# Shaping a minibinder against a Devosia DUF4304 protein

The starting design is a 65-residue minibinder with four strands and a helix. Its target is a DUF4304 domain-containing protein from an unclassified Devosia, and it has no reliably predicted position on that surface. All structures here are computed, and each outcome reflects a prediction, not a measured affinity.

Target sequence: MSANPPASLRERVVRMLHREIDAILAPAGYVQAGGRWSRTTAFARTWVEIQRSSSGLACYLNLGRLQRLLNWEWVPPGTYFSGWRIGDFADSTAEHNSLDALAYDQLDGDSPLRAKVMALLSERALPFLKASHTPFGYRMLPPRLAALREARP

Starting binder: MMQLIIKFDMGPDLPDEVAIIIVDDDDNFTIELNGEPISEDDFTKRLDELRAAGVKLSPLVRDID

Here is the predicted structure of the unmutated complex.
């Protein structure tokens, strides 16, 4: 049981994630299809996606961006770009690592982990995704990754 | 202040369409299509139409001041 959570746990957690993510993203113009929320404008397509682990014990929250003008003729059918995970918006490596694989048994109920994910999504990732929809937004990186790039000669 | 000039090759029988995007230092922008102001939503719709029609995009031209 503990090594392989019941299907009812996973279904309940996924339903909570869908509801809470939609409450954050839908007001910002994102359209949900299954476990993926996407927004397409003149300059970009961005998305947030729940990816279930192959083990069935956890999921990942992925974020992606495709620049539309630079890829005018080269957008392959079925292309999936996962540029970042929600932990890429955290302040530290330890916090980043704790937000990679999101175990379903840690996301149920009054979950501090789920609350942290939603706070990062609303307060950090969504502003980043919105900025990606500007003419030069394709240059942007999540702040911690941008700081790492600036630190290298 | 930067601008981005985008030219759509409409073929031999039609004048090309040209978009000019002016971007300020705070990344605010305005869009003109064929000399006329256009909202981002309307520009997105036009881009979707042009892509669906197979219109080619000339190389991007930018003016850096």
């Amino acid at each position: 049981m503990s090594a392989n959570p019941p299907a009812s746990l996973r279904e309940r957690v996924v339903r909570m994630l869908h509801r809470e993510i939609d409450a954050i993203l839908a007001p910002a113009g994102y359209v949900q299809a299954g476990g993926r929320w996407s927004r397409t404008t003149a300059f970009a397509r961005t998305w947030v996606e729940i990816q279930r682990s192959s083990s069935g014990l956890a999921c990942y929250l992925n974020l992606g961006r495709l620049q539309r003008l630079l890829n005018w003729e080269w957008v392959p059918p079925g292309t999936y770009f996962s540029g970042w995970r929600i932990g890429d918006f955290a302040d530290s490596t330890a916090e980043h690592n704790s937000l990679d694989a999101l175990a379903y048994d840690q996301l149920d109920g009054d979950s501090p982990l789920r609350a942290k994910v939603m706070a990062l999504l609303s307060e950090r990732a969504l502003p980043f995704l919105k900025a990606s929809h500007t003419p030069f937004g394709y240059r942007m990186l999540p702040p911690r990754l941008a700081a790492l790039r600036e630190a290298r000669p | 202040m930067m601008q981005l000039i985008i030219k759509f090759d409409m073929g031999p029988d039609l004048p090309d369409e040209v978009a000019i995007i002016i971007v300020d230092d705070d990344d605010n922008f305005t869009i003109e299509l064929n000399g006329e102001p256009i909202s981002e939503d309307d520009f997105t719709k036009r881009l979707d139409e042009l892509r669906a029609a197979g219109v080619k995009l000339s190389p991007l031209v930018r003016d850096i001041d």

Each round alters the working design, meaning the best binder so far.

## The binder's first strand and helix

Round 1. What does Met2Lys do in the first strand, where methionine has no established contact?

Result: The change is predicted to be neutral and is not kept. Adding a positive charge here leaves the binder's position unresolved.

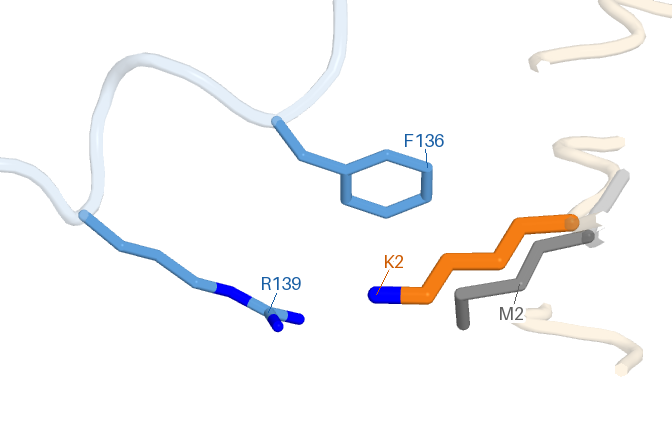
Met2Lys with target Phe136 and Arg139, showing the old side chain in gray, the new one in orange and target residues in blue. Here and below, any dashes link polar atoms that lie close in one sampled model; a bond that most other predictions lack is treated as absent in the text.

Round 2. Helix residue Arg51 also lacks a known partner, so how does Arg51Ile fare?

Result: Computed binding holds about level. Trading charge for a branched hydrocarbon yields no dependable placement, and Arg51 stays.

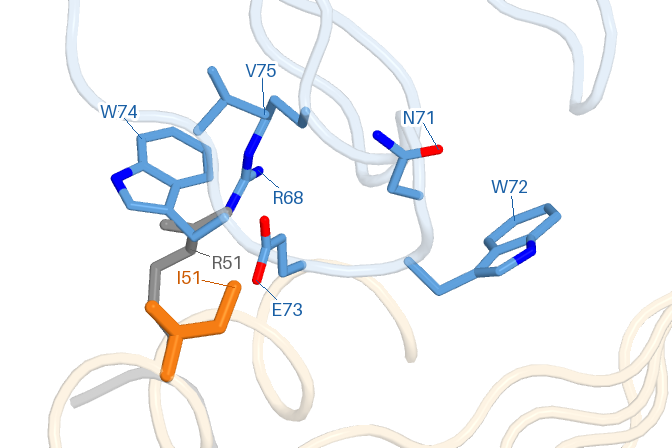
Arg51Ile with target residues including Arg68, Asn71 and Trp74.

Round 3. Back in the first strand, what about Met2Arg?

Result: This is predicted to be tolerated, without a gain. Like lysine, arginine leaves the docking uncertain, and it is set aside.

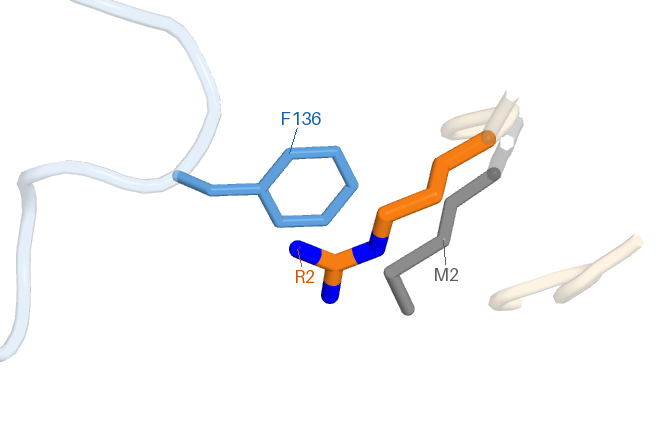
Met2Arg with target Phe136.

Round 4. What follows from Asp27Met/Glu40Ala, which removes acids with no assigned contacts from the third strand and the helix?

Result: Computed binding goes down, and the pair is dropped. There is still no trustworthy interface to explain the loss, and neither change can be blamed alone.

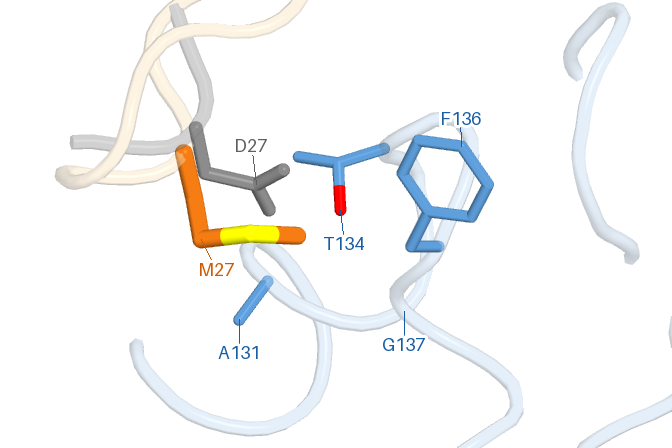
Asp27Met with target residues including Thr134 and Phe136.

Round 5. How does Ile6Glu, an acid replacing a first-strand hydrophobe with no known partner, affect the complex?

Result: The change is predicted to be neutral and is not adopted. With the binder still unplaced, this says little about what the position prefers.

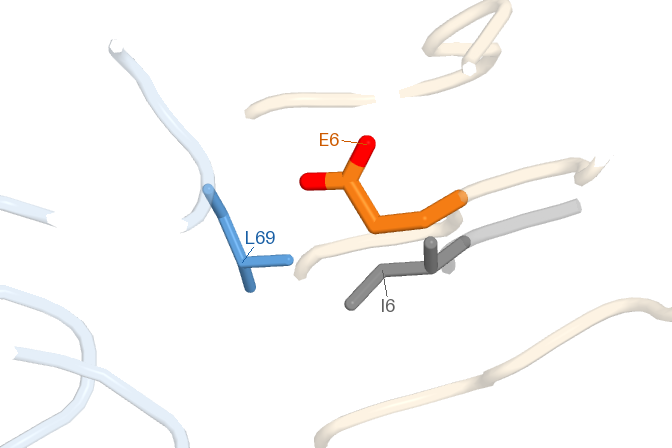
Ile6Glu with target Leu69.

Round 6. What happens when Glu40Arg reverses a charge on the helix?

Result: The reversal is predicted to be deleterious, so Glu40 stays. Neither version docks reliably, which leaves the cause unclear.

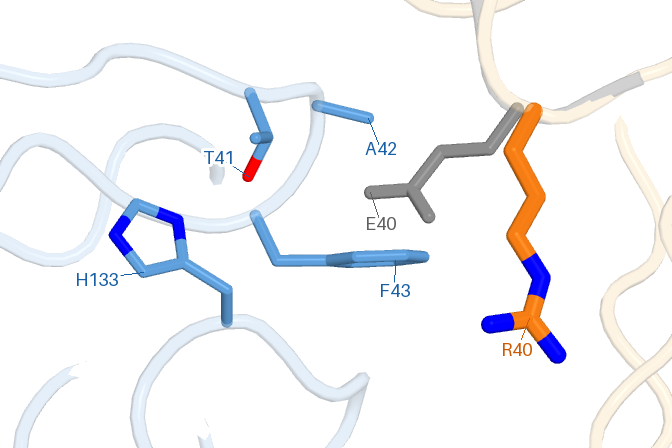
Glu40Arg with target Thr41, Ala42, Phe43 and His133.

## The later strands and the helix

Round 7. Phe29, in the third strand, has no defined contact. What does the smaller side chain of Phe29Leu do?

Result: Computed binding hardly moves, and the placement remains uncertain. The working design keeps its ring.

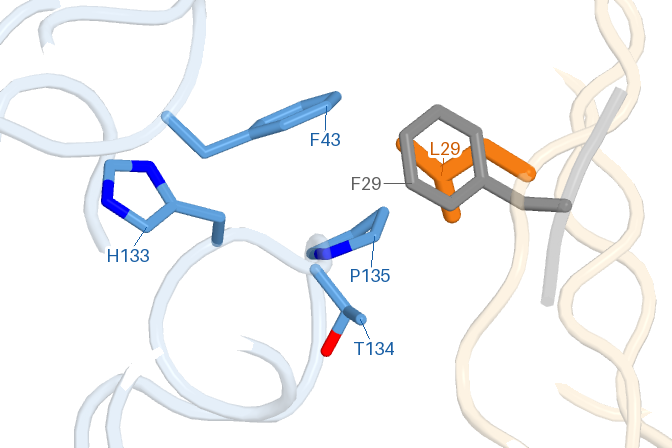
Phe29Leu with target Phe43, Thr134 and Pro135, the old binder overlaid on the new pose.

Round 8. How does Leu50Tyr/Arg62Tyr fare, at helix and fourth-strand positions without known contacts?

Result: Together the tyrosines are predicted to be tolerated. They bring no clear binding mode and are not retained.

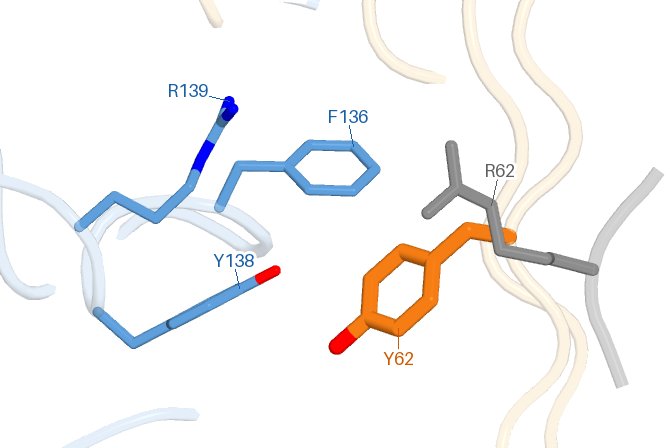
Arg62Tyr with target Phe136, Tyr138 and Arg139.

Round 9. What does Glu40Trp do, putting a large ring in place of the unpaired helix acid?

Result: It is predicted to destabilize the complex and is discarded. Again, no reliable contacts are available to say why.

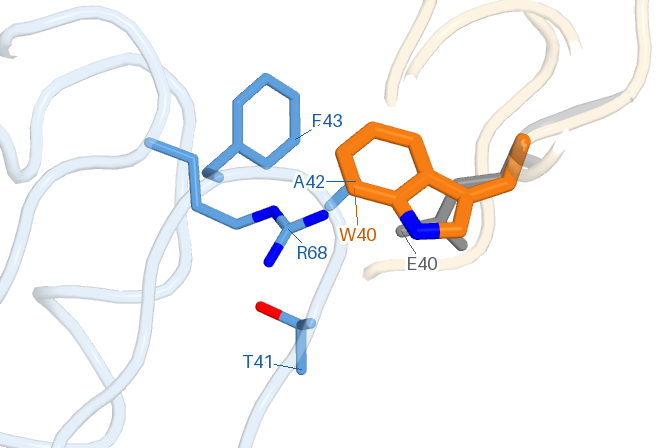
Glu40Trp with target Thr41, Ala42, Phe43 and Arg68, the old binder overlaid on the new pose.

Round 10. What about Met2Lys/Leu57Tyr, in the first and fourth strands, where neither original residue has a settled partner?

Result: Computed binding goes up sharply, and this becomes the working design, now with a defined position on the target. Lys2 rests against target Phe136. Tyr57 packs against target Leu69 and hydrogen-bonds to its backbone.

Since Met2Lys alone made little difference, tyrosine is the likelier driver, though it is never tried without the lysine. Its ring can cover a hydrophobic side chain while its hydroxyl reaches the main chain, a combination leucine cannot offer.

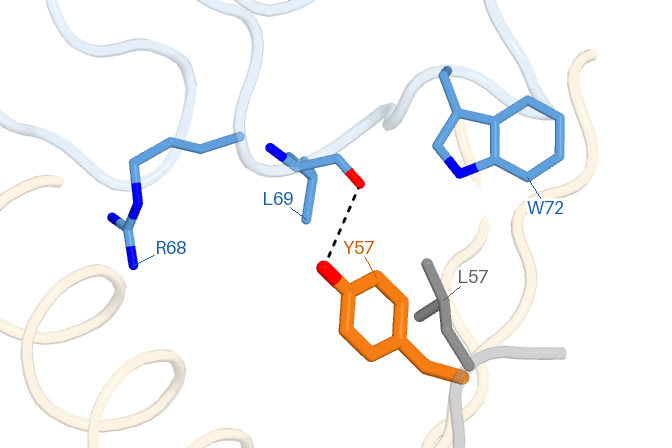
Leu57Tyr with target Arg68, Leu69 and Trp72.

## The helix beside the target's Ala42

Round 11. The binder's Thr44 sits against target Thr41 and Ala42 and hydrogen-bonds to the Ala42 backbone. What does Thr44Glu do?

Result: The change is predicted to be severely damaging, and Thr44 stays. Glutamate keeps both packing partners and forms a salt bridge with target Arg68, while the binder's Asp27 picks up target Thr134. But the backbone hydrogen bond is gone. That short, close-fitting link is probably worth more than a flexible charge pair.

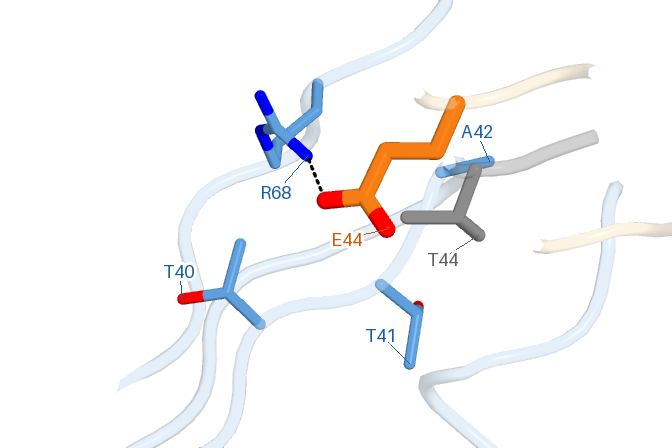
Thr44Glu with target Thr40, Thr41, Ala42 and Arg68.

Round 12. The binder's own Phe43, also on the helix, lies against target Ala42 and Leu69. How does Phe43Trp fare?

Result: Computed binding goes down steeply, and the binder no longer has a dependable position. The larger double ring probably does not fit between these two target loops. Phenylalanine remains.

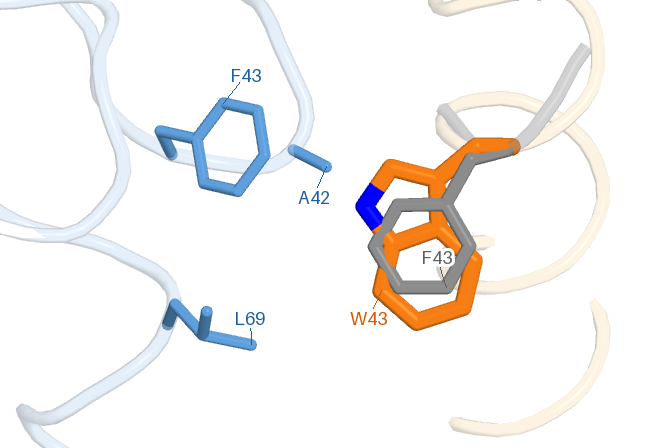
Binder Phe43Trp with target Ala42, Phe43 and Leu69.

## Around the target's Arg68 and Leu69

Round 13. In the first strand, Ile6 touches target Leu69. What comes of removing one carbon with Ile6Val?

Result: The change is predicted to be beneficial and joins the working design. Val6 still touches target Leu69, and the binder's Ser58 now meets target Trp74. The shorter side chain may let the sheet settle more closely. Glutamate's neutral showing here came before the binder had a defined position, so it is no direct comparison.

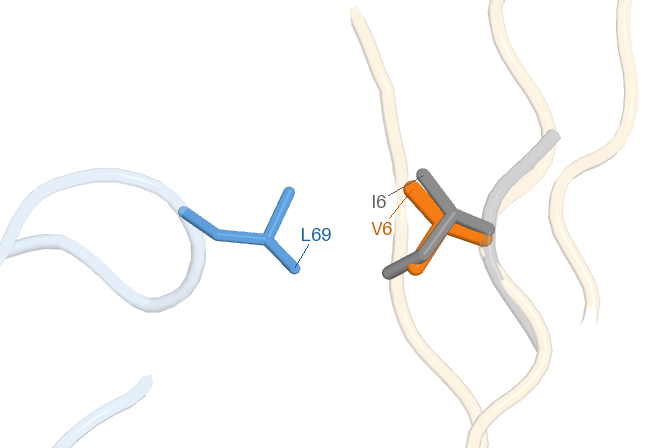
Ile6Val with target Leu69.

Round 14. Helix residue Arg51 hydrogen-bonds to the backbone of target Arg68, but also brings two positive charges close together. What is the effect of Arg51Leu?

Result: Leucine is predicted to stabilize the complex and is carried forward, although it only grazes target Arg68. On the binder's fourth strand, Tyr57 gains a hydrogen bond to target Asn71, and Val61 takes over from Ser58 against target Trp74.

Relief of charge repulsion plausibly outweighs the lost hydrogen bond. Arg51Ile removed the same charge to no effect, but in a binder with no settled interface to benefit.

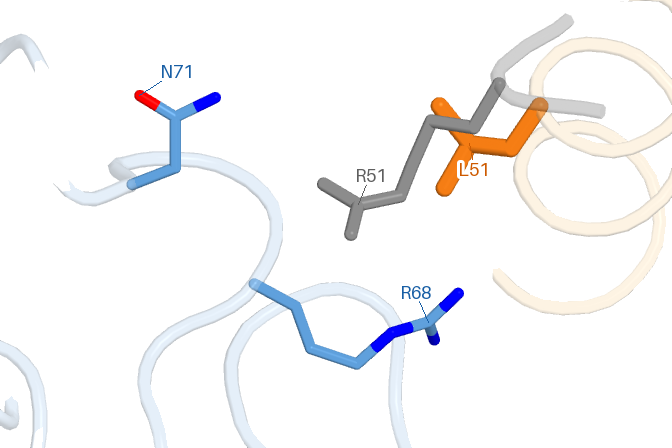
Arg51Leu with target Arg68 and Asn71.

## Around the target's Phe43

Round 15. Ile31, in the third strand, leans on the target's Phe43. What happens with the smaller, more polar side chain of Ile31Thr?

Result: The change is predicted to be neutral, and Ile31 stays. Threonine scarcely reaches the target's ring, and the binder's Glu40 loses touch with it too. The contacts do not explain why this thinner packing costs so little.

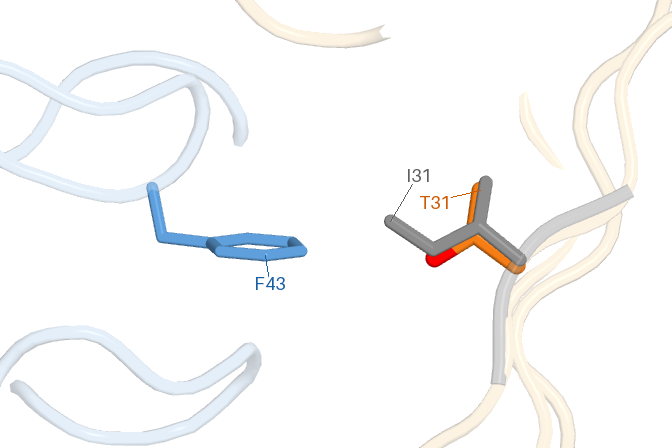
Ile31Thr with target Phe43.

Round 16. Glu40, on the helix, also rests against the target's Phe43. How does Glu40Val fare?

Result: Valine is predicted to be advantageous and enters the working design. It keeps the contact with target Phe43 and adds one with target Thr41.

A compact hydrophobe probably suits this spot better than an acid. Arginine and tryptophan may have been too large, and alanine too small, but all were tried before the binder docked reliably, and alanine came with a second change.

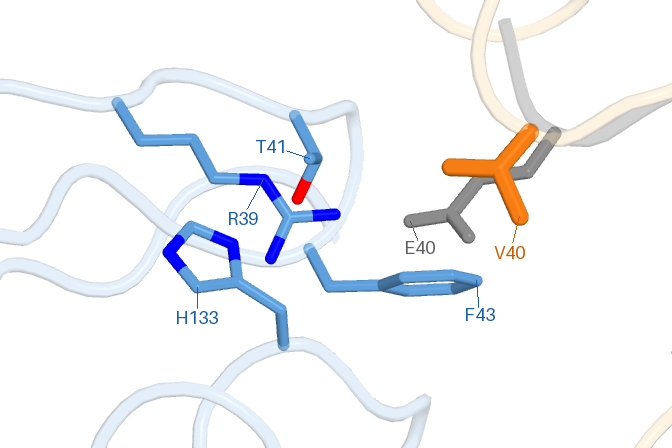
Glu40Val with target Arg39, Thr41, Phe43 and His133.

## What this target wants

The best design carries Met2Lys/Ile6Val/Glu40Val/Arg51Leu/Leu57Tyr. Its interface is confidently modelled, and its computed binding is far above that of the start.

Final binder: MKQLIVKFDMGPDLPDEVAIIIVDDDDNFTIELNGEPISVDDFTKRLDELLAAGVKYSPLVRDID

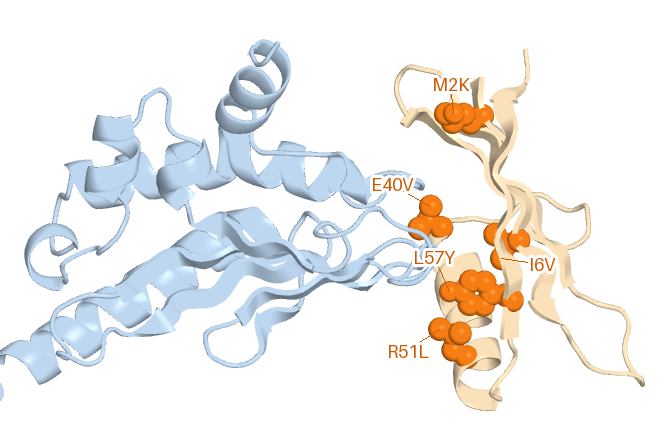
The final complex, with the target in pale blue, the binder in pale orange and side chains that differ from the start as orange spheres.

The predictions favor a mostly hydrophobic face laid across three target loops. Around target Leu69, they favor a small branched residue at binder position 6, phenylalanine at 43 and tyrosine at 57, which in the final model hydrogen-bonds to the backbones of target Arg68 and Leu69. Binder Leu47 also packs there, while Leu4 and Pro59 cover target Leu70.

Along target residues 41 to 43, the preferred binder side chains are compact: valine at 40 and threonine at 44, with its backbone hydrogen bond. Position 31 appears more forgiving.

The target's Thr134 to Phe136 loop is covered by binder Lys2, Ile21, Val23, Phe29 and Val61. Binder Asp27 and Asp48 form salt bridges with target Arg139 and Arg68, respectively, though neither is tested alone.

The predictions argue against extra bulk at binder position 43, long or bulky side chains at 40, and a positive charge at 51, beside target Arg68. They also argue against giving up Thr44's backbone hydrogen bond for a salt bridge.